User: The target is a YqzH-like protein from Fictibacillus.

Target sequence: MEEHLLRKWLEKALLTYFDDKETIPYTEKEYALLLEHIQKEWQTAEGSDPYLAVQDVVYDFVTQQ

Starting antibody Fv: VH: QVQLVQSGAEVKKPGSSVKVSCKASGGSISTDIVSWVRQAPGQGLEWMGWIILAVDKTNYAQKFQGRVIITADESSNTAYMELNSLKSEDTAVYYCAKLILGGIRTIGGKRKVDPDIWGQGTMVTVSS VL: DIVLTQTPLSLPVSLGDQASISCRSSQSPPNKNAPSFVHWYLQKPGQSPKLLIYKTSILASGVPDRFSGSGSGTDFTLKISRVEAEDLGVYFCSQRLPGLPPTFGAGTKLELK

Computed backbone of the complex, before any changes:
Amino acid sequence: MEEHLLRKWLEKALLTYFDDKETIPYTEKEYALLLEHIQKEWQTAEGSDPYLAVQDVVYDFVTQQ
Amino acid sequence: QVQLVQSGAEVKKPGSSVKVSCKASGGSISTDIVSWVRQAPGQGLEWMGWIILAVDKTNYAQKFQGRVIITADESSNTAYMELNSLKSEDTAVYYCAKLILGGIRTIGGKRKVDPDIWGQGTMVTVSS
Amino acid sequence: DIVLTQTPLSLPVSLGDQASISCRSSQSPPNKNAPSFVHWYLQKPGQSPKLLIYKTSILASGVPDRFSGSGSGTDFTLKISRVEAEDLGVYFCSQRLPGLPPTFGAGTKLELK
Repeated sequence: MEEHLLRKWLEKALLTYFDDKETIPYTEKEYALLLEHIQKEWQTAEGSDPYLAVQDVVYDFVTQQ
Repeated sequence: QVQLVQSGAEVKKPGSSVKVSCKASGGSISTDIVSWVRQAPGQGLEWMGWIILAVDKTNYAQKFQGRVIITADESSNTAYMELNSLKSEDTAVYYCAKLILGGIRTIGGKRKVDPDIWGQGTMVTVSS
Repeated sequence: DIVLTQTPLSLPVSLGDQASISCRSSQSPPNKNAPSFVHWYLQKPGQSPKLLIYKTSILASGVPDRFSGSGSGTDFTLKISRVEAEDLGVYFCSQRLPGLPPTFGAGTKLELK
């Protein structure tokens, strides 16, 4: 798995909701949780777009906070 | 296949507390959002709070802050909601619900979301 | 605070009718949060709520194609192309915004004439 690439996409998606990286309030445990769900959605989906998986997971997490 | 089973109905006096359990089968509750929502008779839905056990995070609606405690136990795969200082206005059906983060699949060219999982509800009646 | 206004509050129908339910959010489109979505739930008598539509237009698995959702900004609509008996119940819209708790509309009761 290219976790470094997924983490970069995750951070970019979070910047839709936060002004910059310093204002993102999430811990490394929360990042790990998000990456786990993104990888699971991407790996199990036929024709799933990994970009969409990142967007969906981020939306769900940020809007439940 | 995945189910949430809640504890049975309760009758409580004003000023007391209630603790409702929500046991999951067919999947861990630790990495998902477990939410609590109530519905007073003849009324709409009211969100109370949630827990994500894997990251030790809870959040409560301001209306319930200080009166509600949401916990979970990974070993029993059970979430709990405790509501203190009960009033007659707290008479309601209390639901737990489990949301998988992301849960979107593309099947046959169509995006679908996985169904949410709700418990059957627990009636809590507060009367003197 | 988000207020979701559903119209109508009661919608009497005959089976086979088209049905349309409106949800209006008191919030303007978010200036720093690009997407504005609602979610739709159905609660049948004696049952817990169930998600029908996610992010305005994405159907939950197992929801028939006669259901559709649309909208943007503050105005959102759920449509049923041909009402069946299993569709009767109370429909709730819900909205989530970053840093705010989820909110629900008061519900629209879809019922037989």

All structures and effects discussed here are computed predictions, not measurements.

Numbering each chain sequentially, what does heavy-chain glycine 103 to serine do to the interaction?

Model: It tightens the predicted interaction, making this variant the incumbent. Glycine grazes target Glu41, serine instead grazes Asp60, and heavy-chain Leu101 loses contact with target Leu33. These contacts do not explain the gain.

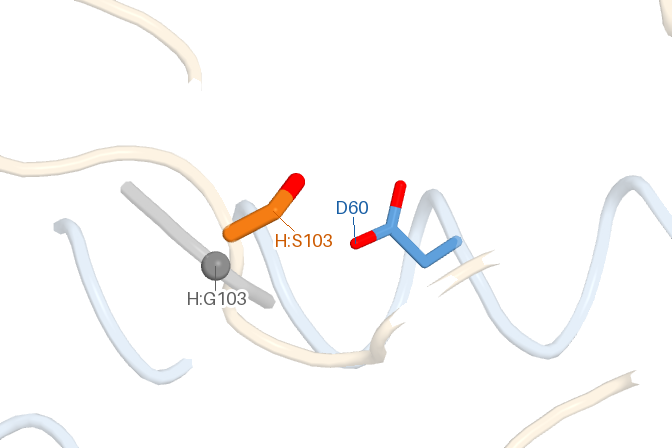
Heavy-chain glycine 103 to serine near target Asp60, with the old side chain gray, the new orange and target residues blue. In every panel, a dashed line is a polar contact in that particular model; a bond that most other predictions lack is treated as absent in the text.

User: Does heavy-chain leucine 99 to tyrosine improve, impair or maintain binding?

Model: It likely impairs predicted binding. Tyrosine hydrogen-bonds to target Asp60 but gives up leucine's contact with Gln64, while light-chain Tyr54 stops resting against target Tyr59. The new bond apparently cannot repay the lost packing.

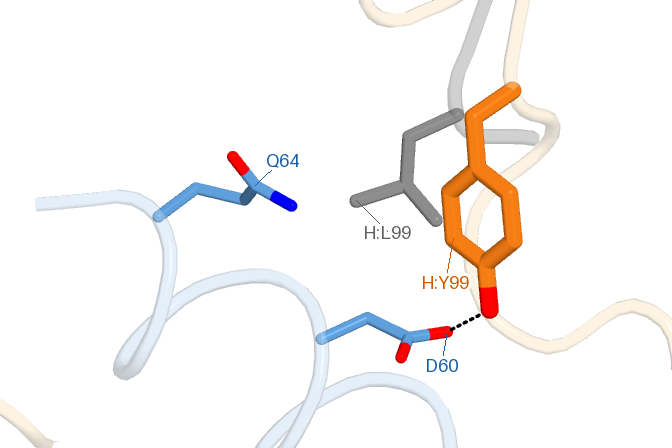
Heavy-chain leucine 99 to tyrosine, with target Asp60 and Gln64.

User: Is heavy-chain leucine 101 to isoleucine, plus glycine 108 to phenylalanine, worse than the incumbent?

Model: Yes, it is predicted to bind worse. Isoleucine keeps target His37 but trades Asp60 and Phe61 for Val57, perhaps because it branches nearer the backbone. Phenylalanine finds no lasting contact where glycine brushed target Glu46. Either mutation could be responsible.

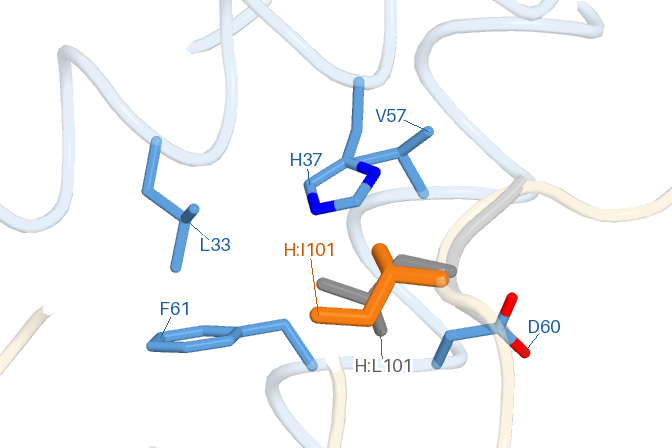
Heavy-chain leucine 101 to isoleucine, with target His37, Val57, Asp60 and Phe61.

User: Is binding lower or higher after light-chain tyrosine 54 to proline?

Model: Much lower, as modelled. This framework tyrosine lies against target Tyr59 and hydrogen-bonds to Asp60. With proline, which lacks the aromatic ring and hydroxyl and may distort the backbone, no reliable pose emerges.

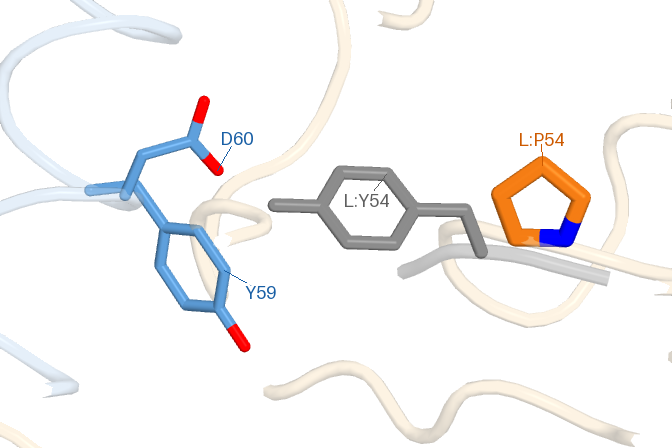
Light-chain tyrosine 54 to proline, overlaid on the incumbent's pose with target Tyr59 and Asp60.

User: With heavy-chain threonine 31 to lysine and isoleucine 100 to glutamate, is binding increased, decreased or unchanged?

Model: Predicted binding is increased, and this becomes the incumbent. Lysine retains threonine's contacts with target Leu33 and His37 and adds a salt bridge to Glu36. Glutamate pairs with target Lys40, whereas isoleucine only skimmed Asp60. Light-chain Asn33 also reaches target Thr16. Complementary charges plausibly help, though this variant cannot apportion the credit.

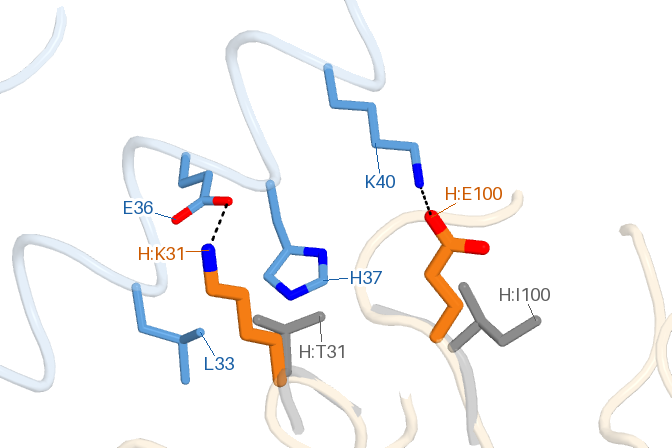
Heavy-chain threonine 31 to lysine and isoleucine 100 to glutamate, with target Leu33, Glu36, His37 and Lys40.

User: What do heavy-chain leucine 101 to phenylalanine and light-chain arginine 96 to tyrosine do together?

Model: They greatly loosen the predicted interaction. Phenylalanine preserves leucine's contacts, and tyrosine still meets target Thr63 and Gln64, but arginine's salt bridge to Asp60 and hydrogen bond to Thr63 vanish. Contacts elsewhere with target Phe61 and Tyr17 also go. Losing the charge is a plausible cause, though neither mutation is isolated.

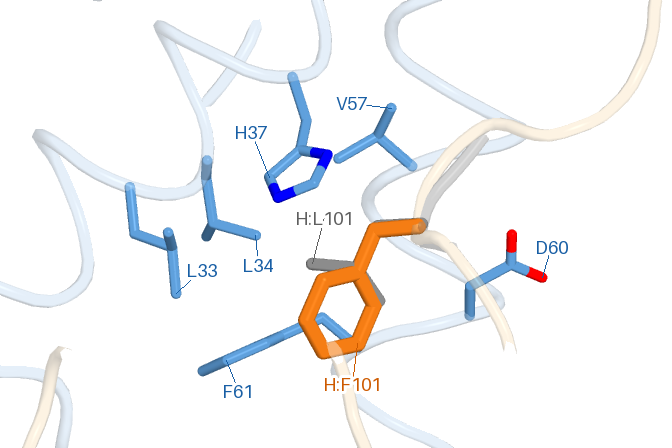
Heavy-chain leucine 101 to phenylalanine, with target His37, Asp60 and Phe61.

User: What is your estimate for light-chain proline 98 to aspartate?

Model: It likely impairs modelled binding severely. Proline nestles against target Tyr17, Val62 and Thr63. With aspartate the pose shifts, leaving it only glancing contacts with target Thr16, Tyr51 and Gln55. This largely nonpolar patch probably tolerates charge poorly.

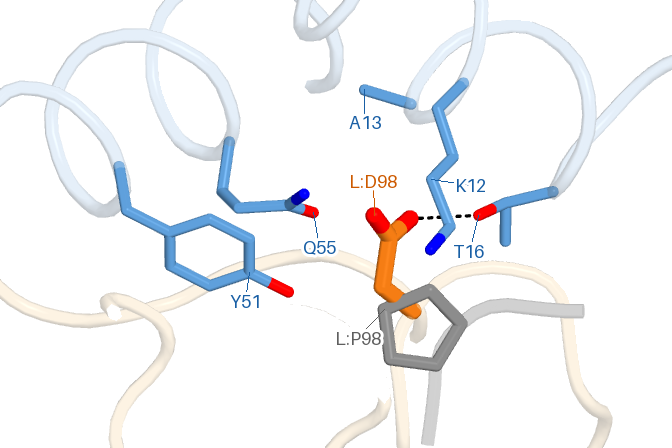
Light-chain proline 98 to aspartate near target Thr16, Tyr51 and Gln55, with the earlier binder overlaid on the variant's pose.

User: Is heavy-chain leucine 101 to asparagine, with glycine 102 to leucine, worse than the incumbent?

Model: Yes, far worse in the prediction. Asparagine still touches target His37 but loses Phe61, and its backbone hydrogen bond switches from His37 to Asp60. Leucine forfeits glycine's backbone bond to Asp60, and heavy-chain Glu100 leaves target Lys40. Polarity at 101, bulk at 102 or both may unsettle the loop.

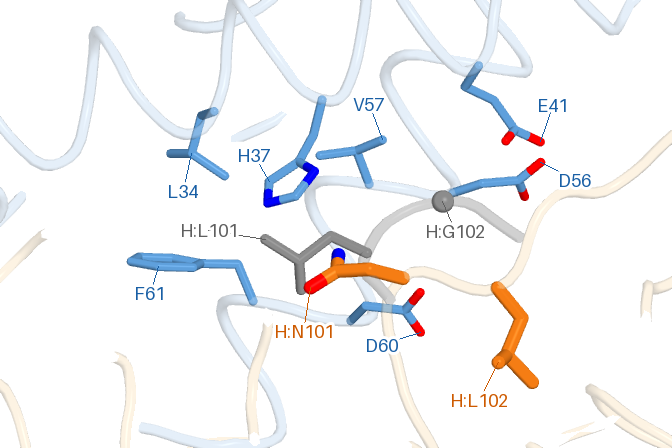
Heavy-chain leucine 101 to asparagine and glycine 102 to leucine, with target His37, Asp60 and Phe61.

User: Is binding lower or higher after light-chain histidine 39 to arginine?

Model: Predicted binding is lower. Histidine both presses against target Tyr59 and hydrogen-bonds to it, while arginine holds no consistent contact. The compact ring seems to fit better than a long, flexible chain.

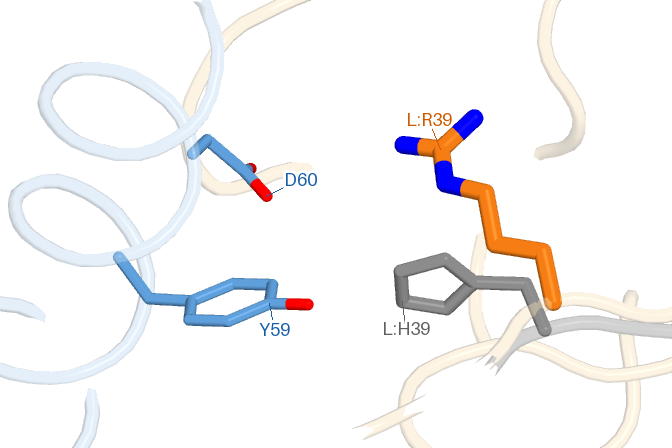
Light-chain histidine 39 to arginine, with target Tyr59 and Asp60.

User: How would you classify light-chain phenylalanine 37 to isoleucine?

Model: Computed binding is sharply decreased. Both residues touch target Tyr59, but light-chain Asn31, Ala34 and Pro35 all lose target Tyr17, despite heavy-chain Arg105 gaining target Glu41. The aromatic ring may support the surrounding light-chain loop.

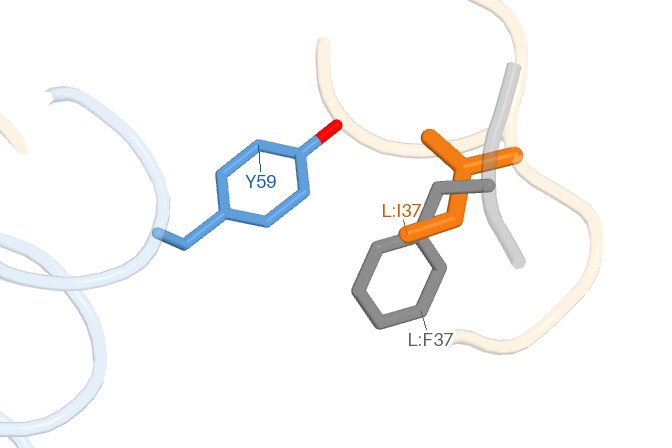
Light-chain phenylalanine 37 to isoleucine, with target Tyr59.

User: What does light-chain glycine 99 to phenylalanine do to the interaction?

Model: It loosens the predicted interaction drastically. Glycine just brushes target Gln65, and with phenylalanine the complex cannot be placed confidently. The loop may lack room for a ring or need glycine's backbone freedom.

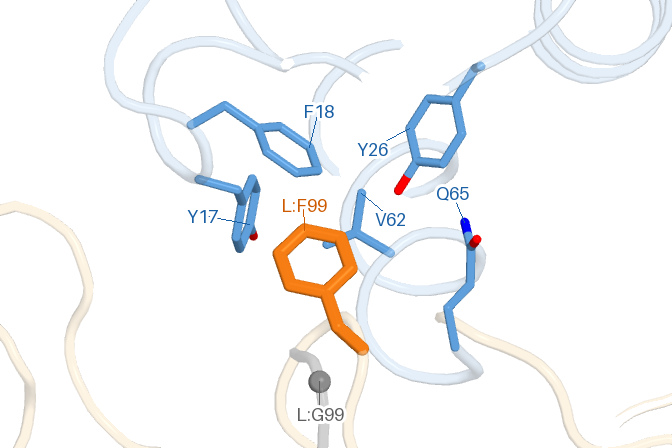
Light-chain glycine 99 to phenylalanine, overlaid on the incumbent's pose with target Tyr17, Phe18, Val62 and Gln65.

User: Does light-chain leucine 97 to phenylalanine improve, impair or maintain binding?

Model: It likely maintains predicted binding. Both side chains merely skim target Thr63, so the ring seems to add nothing. The incumbent keeps leucine.

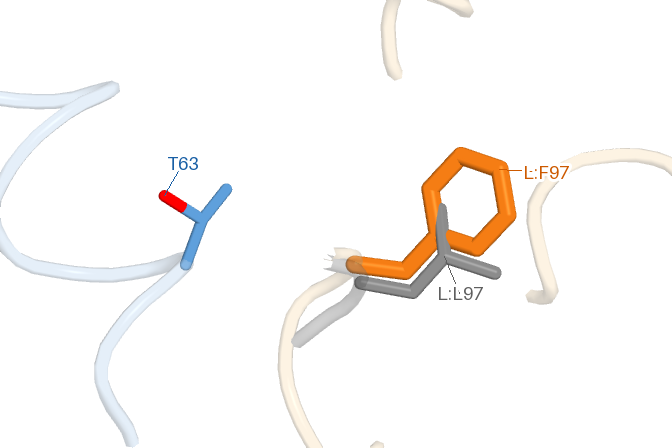
Light-chain leucine 97 to phenylalanine, with target Thr63.

User: Is the heavy-chain threonine 106 to isoleucine variant worse than the incumbent?

Model: No, it is predicted to bind better and takes over as incumbent. Threonine grazes target Glu46 and Gly47, while isoleucine has no persistent target contact, so the contacts leave this gain unexplained.

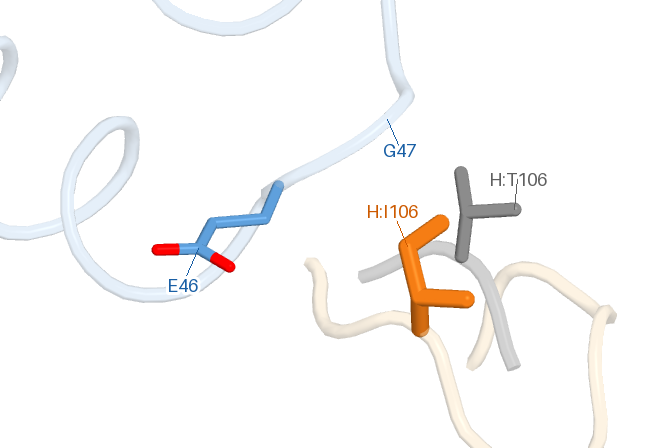
Heavy-chain threonine 106 to isoleucine, with target Glu46 and Gly47.

User: Is binding lower or higher after heavy-chain lysine 31 to threonine?

Model: It is predicted to be lower. Threonine keeps target Leu33 and His37 but loses the Glu36 salt bridge, and heavy-chain Leu101 loses its backbone bond to His37. This reversal isolates lysine's benefit, which probably comes from charge pairing.

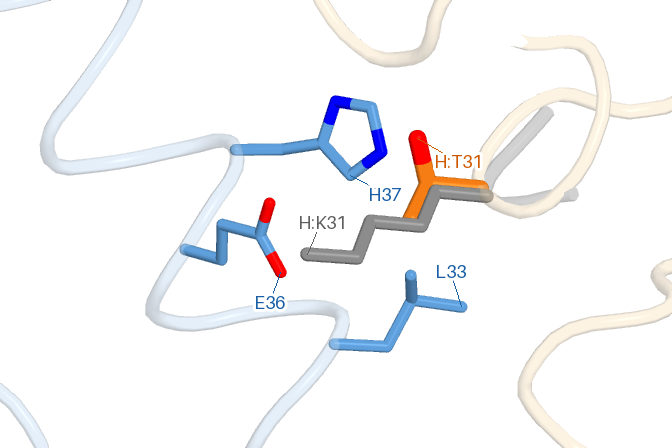
Heavy-chain lysine 31 to threonine, with target Leu33, Glu36 and His37.

User: How would you classify heavy-chain isoleucine 33 to serine?

Model: Modelled binding is decreased. Serine replaces isoleucine's packing against target Gln64 with a hydrogen bond, and heavy-chain Leu99 comes into contact with that glutamine. Although polar, Gln64 seems to prefer a larger nonpolar partner here.

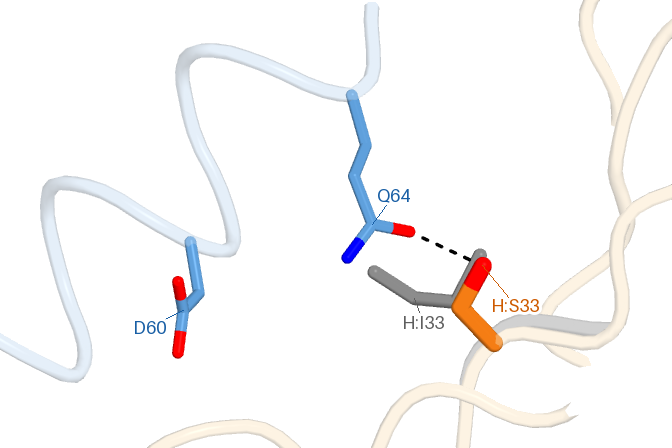
Heavy-chain isoleucine 33 to serine, with target Asp60 and Gln64.

User: Which design is best overall?

Model: The incumbent carrying heavy-chain Lys31, Glu100, Ser103 and Ile106. It has a confidently modelled interface and is predicted to bind far better than the start.

Final sequence: VH: QVQLVQSGAEVKKPGSSVKVSCKASGGSISKDIVSWVRQAPGQGLEWMGWIILAVDKTNYAQKFQGRVIITADESSNTAYMELNSLKSEDTAVYYCAKLELGSIRIIGGKRKVDPDIWGQGTMVTVSS VL: DIVLTQTPLSLPVSLGDQASISCRSSQSPPNKNAPSFVHWYLQKPGQSPKLLIYKTSILASGVPDRFSGSGSGTDFTLKISRVEAEDLGVYFCSQRLPGLPPTFGAGTKLELK

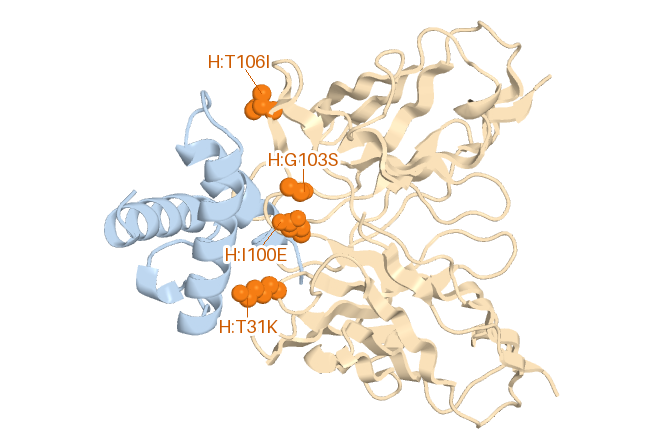
The whole final complex, target pale blue and binder pale orange, with side chains that differ from the start as orange spheres.

User: What does this target want from a binder?

Model: The predictions favor rings around target Tyr59, from light-chain Phe37 and His39, and hydrogen bonds to target Asp60, from light-chain Tyr54 and the backbone of heavy-chain Gly102. They favor nonpolar packing from light-chain Pro98 against target Tyr17 and Val62, heavy-chain Leu101 against target His37 and Phe61, and heavy-chain Ile33 against target Gln64.

Complementary charges complete the modelled interface: heavy-chain Lys31 with target Glu36, heavy-chain Glu100 with target Lys40, and light-chain Arg96 with target Asp60. Of these, only Lys31 is tested alone. Heavy-chain Ser103 and Ile106 are favored for reasons the contacts do not reveal.

The predictions argue against charge at light-chain 98, bulk at light-chain 99, removing the rings around target Tyr59, and trading packing for a lone hydrogen bond at heavy-chain 33 or 99.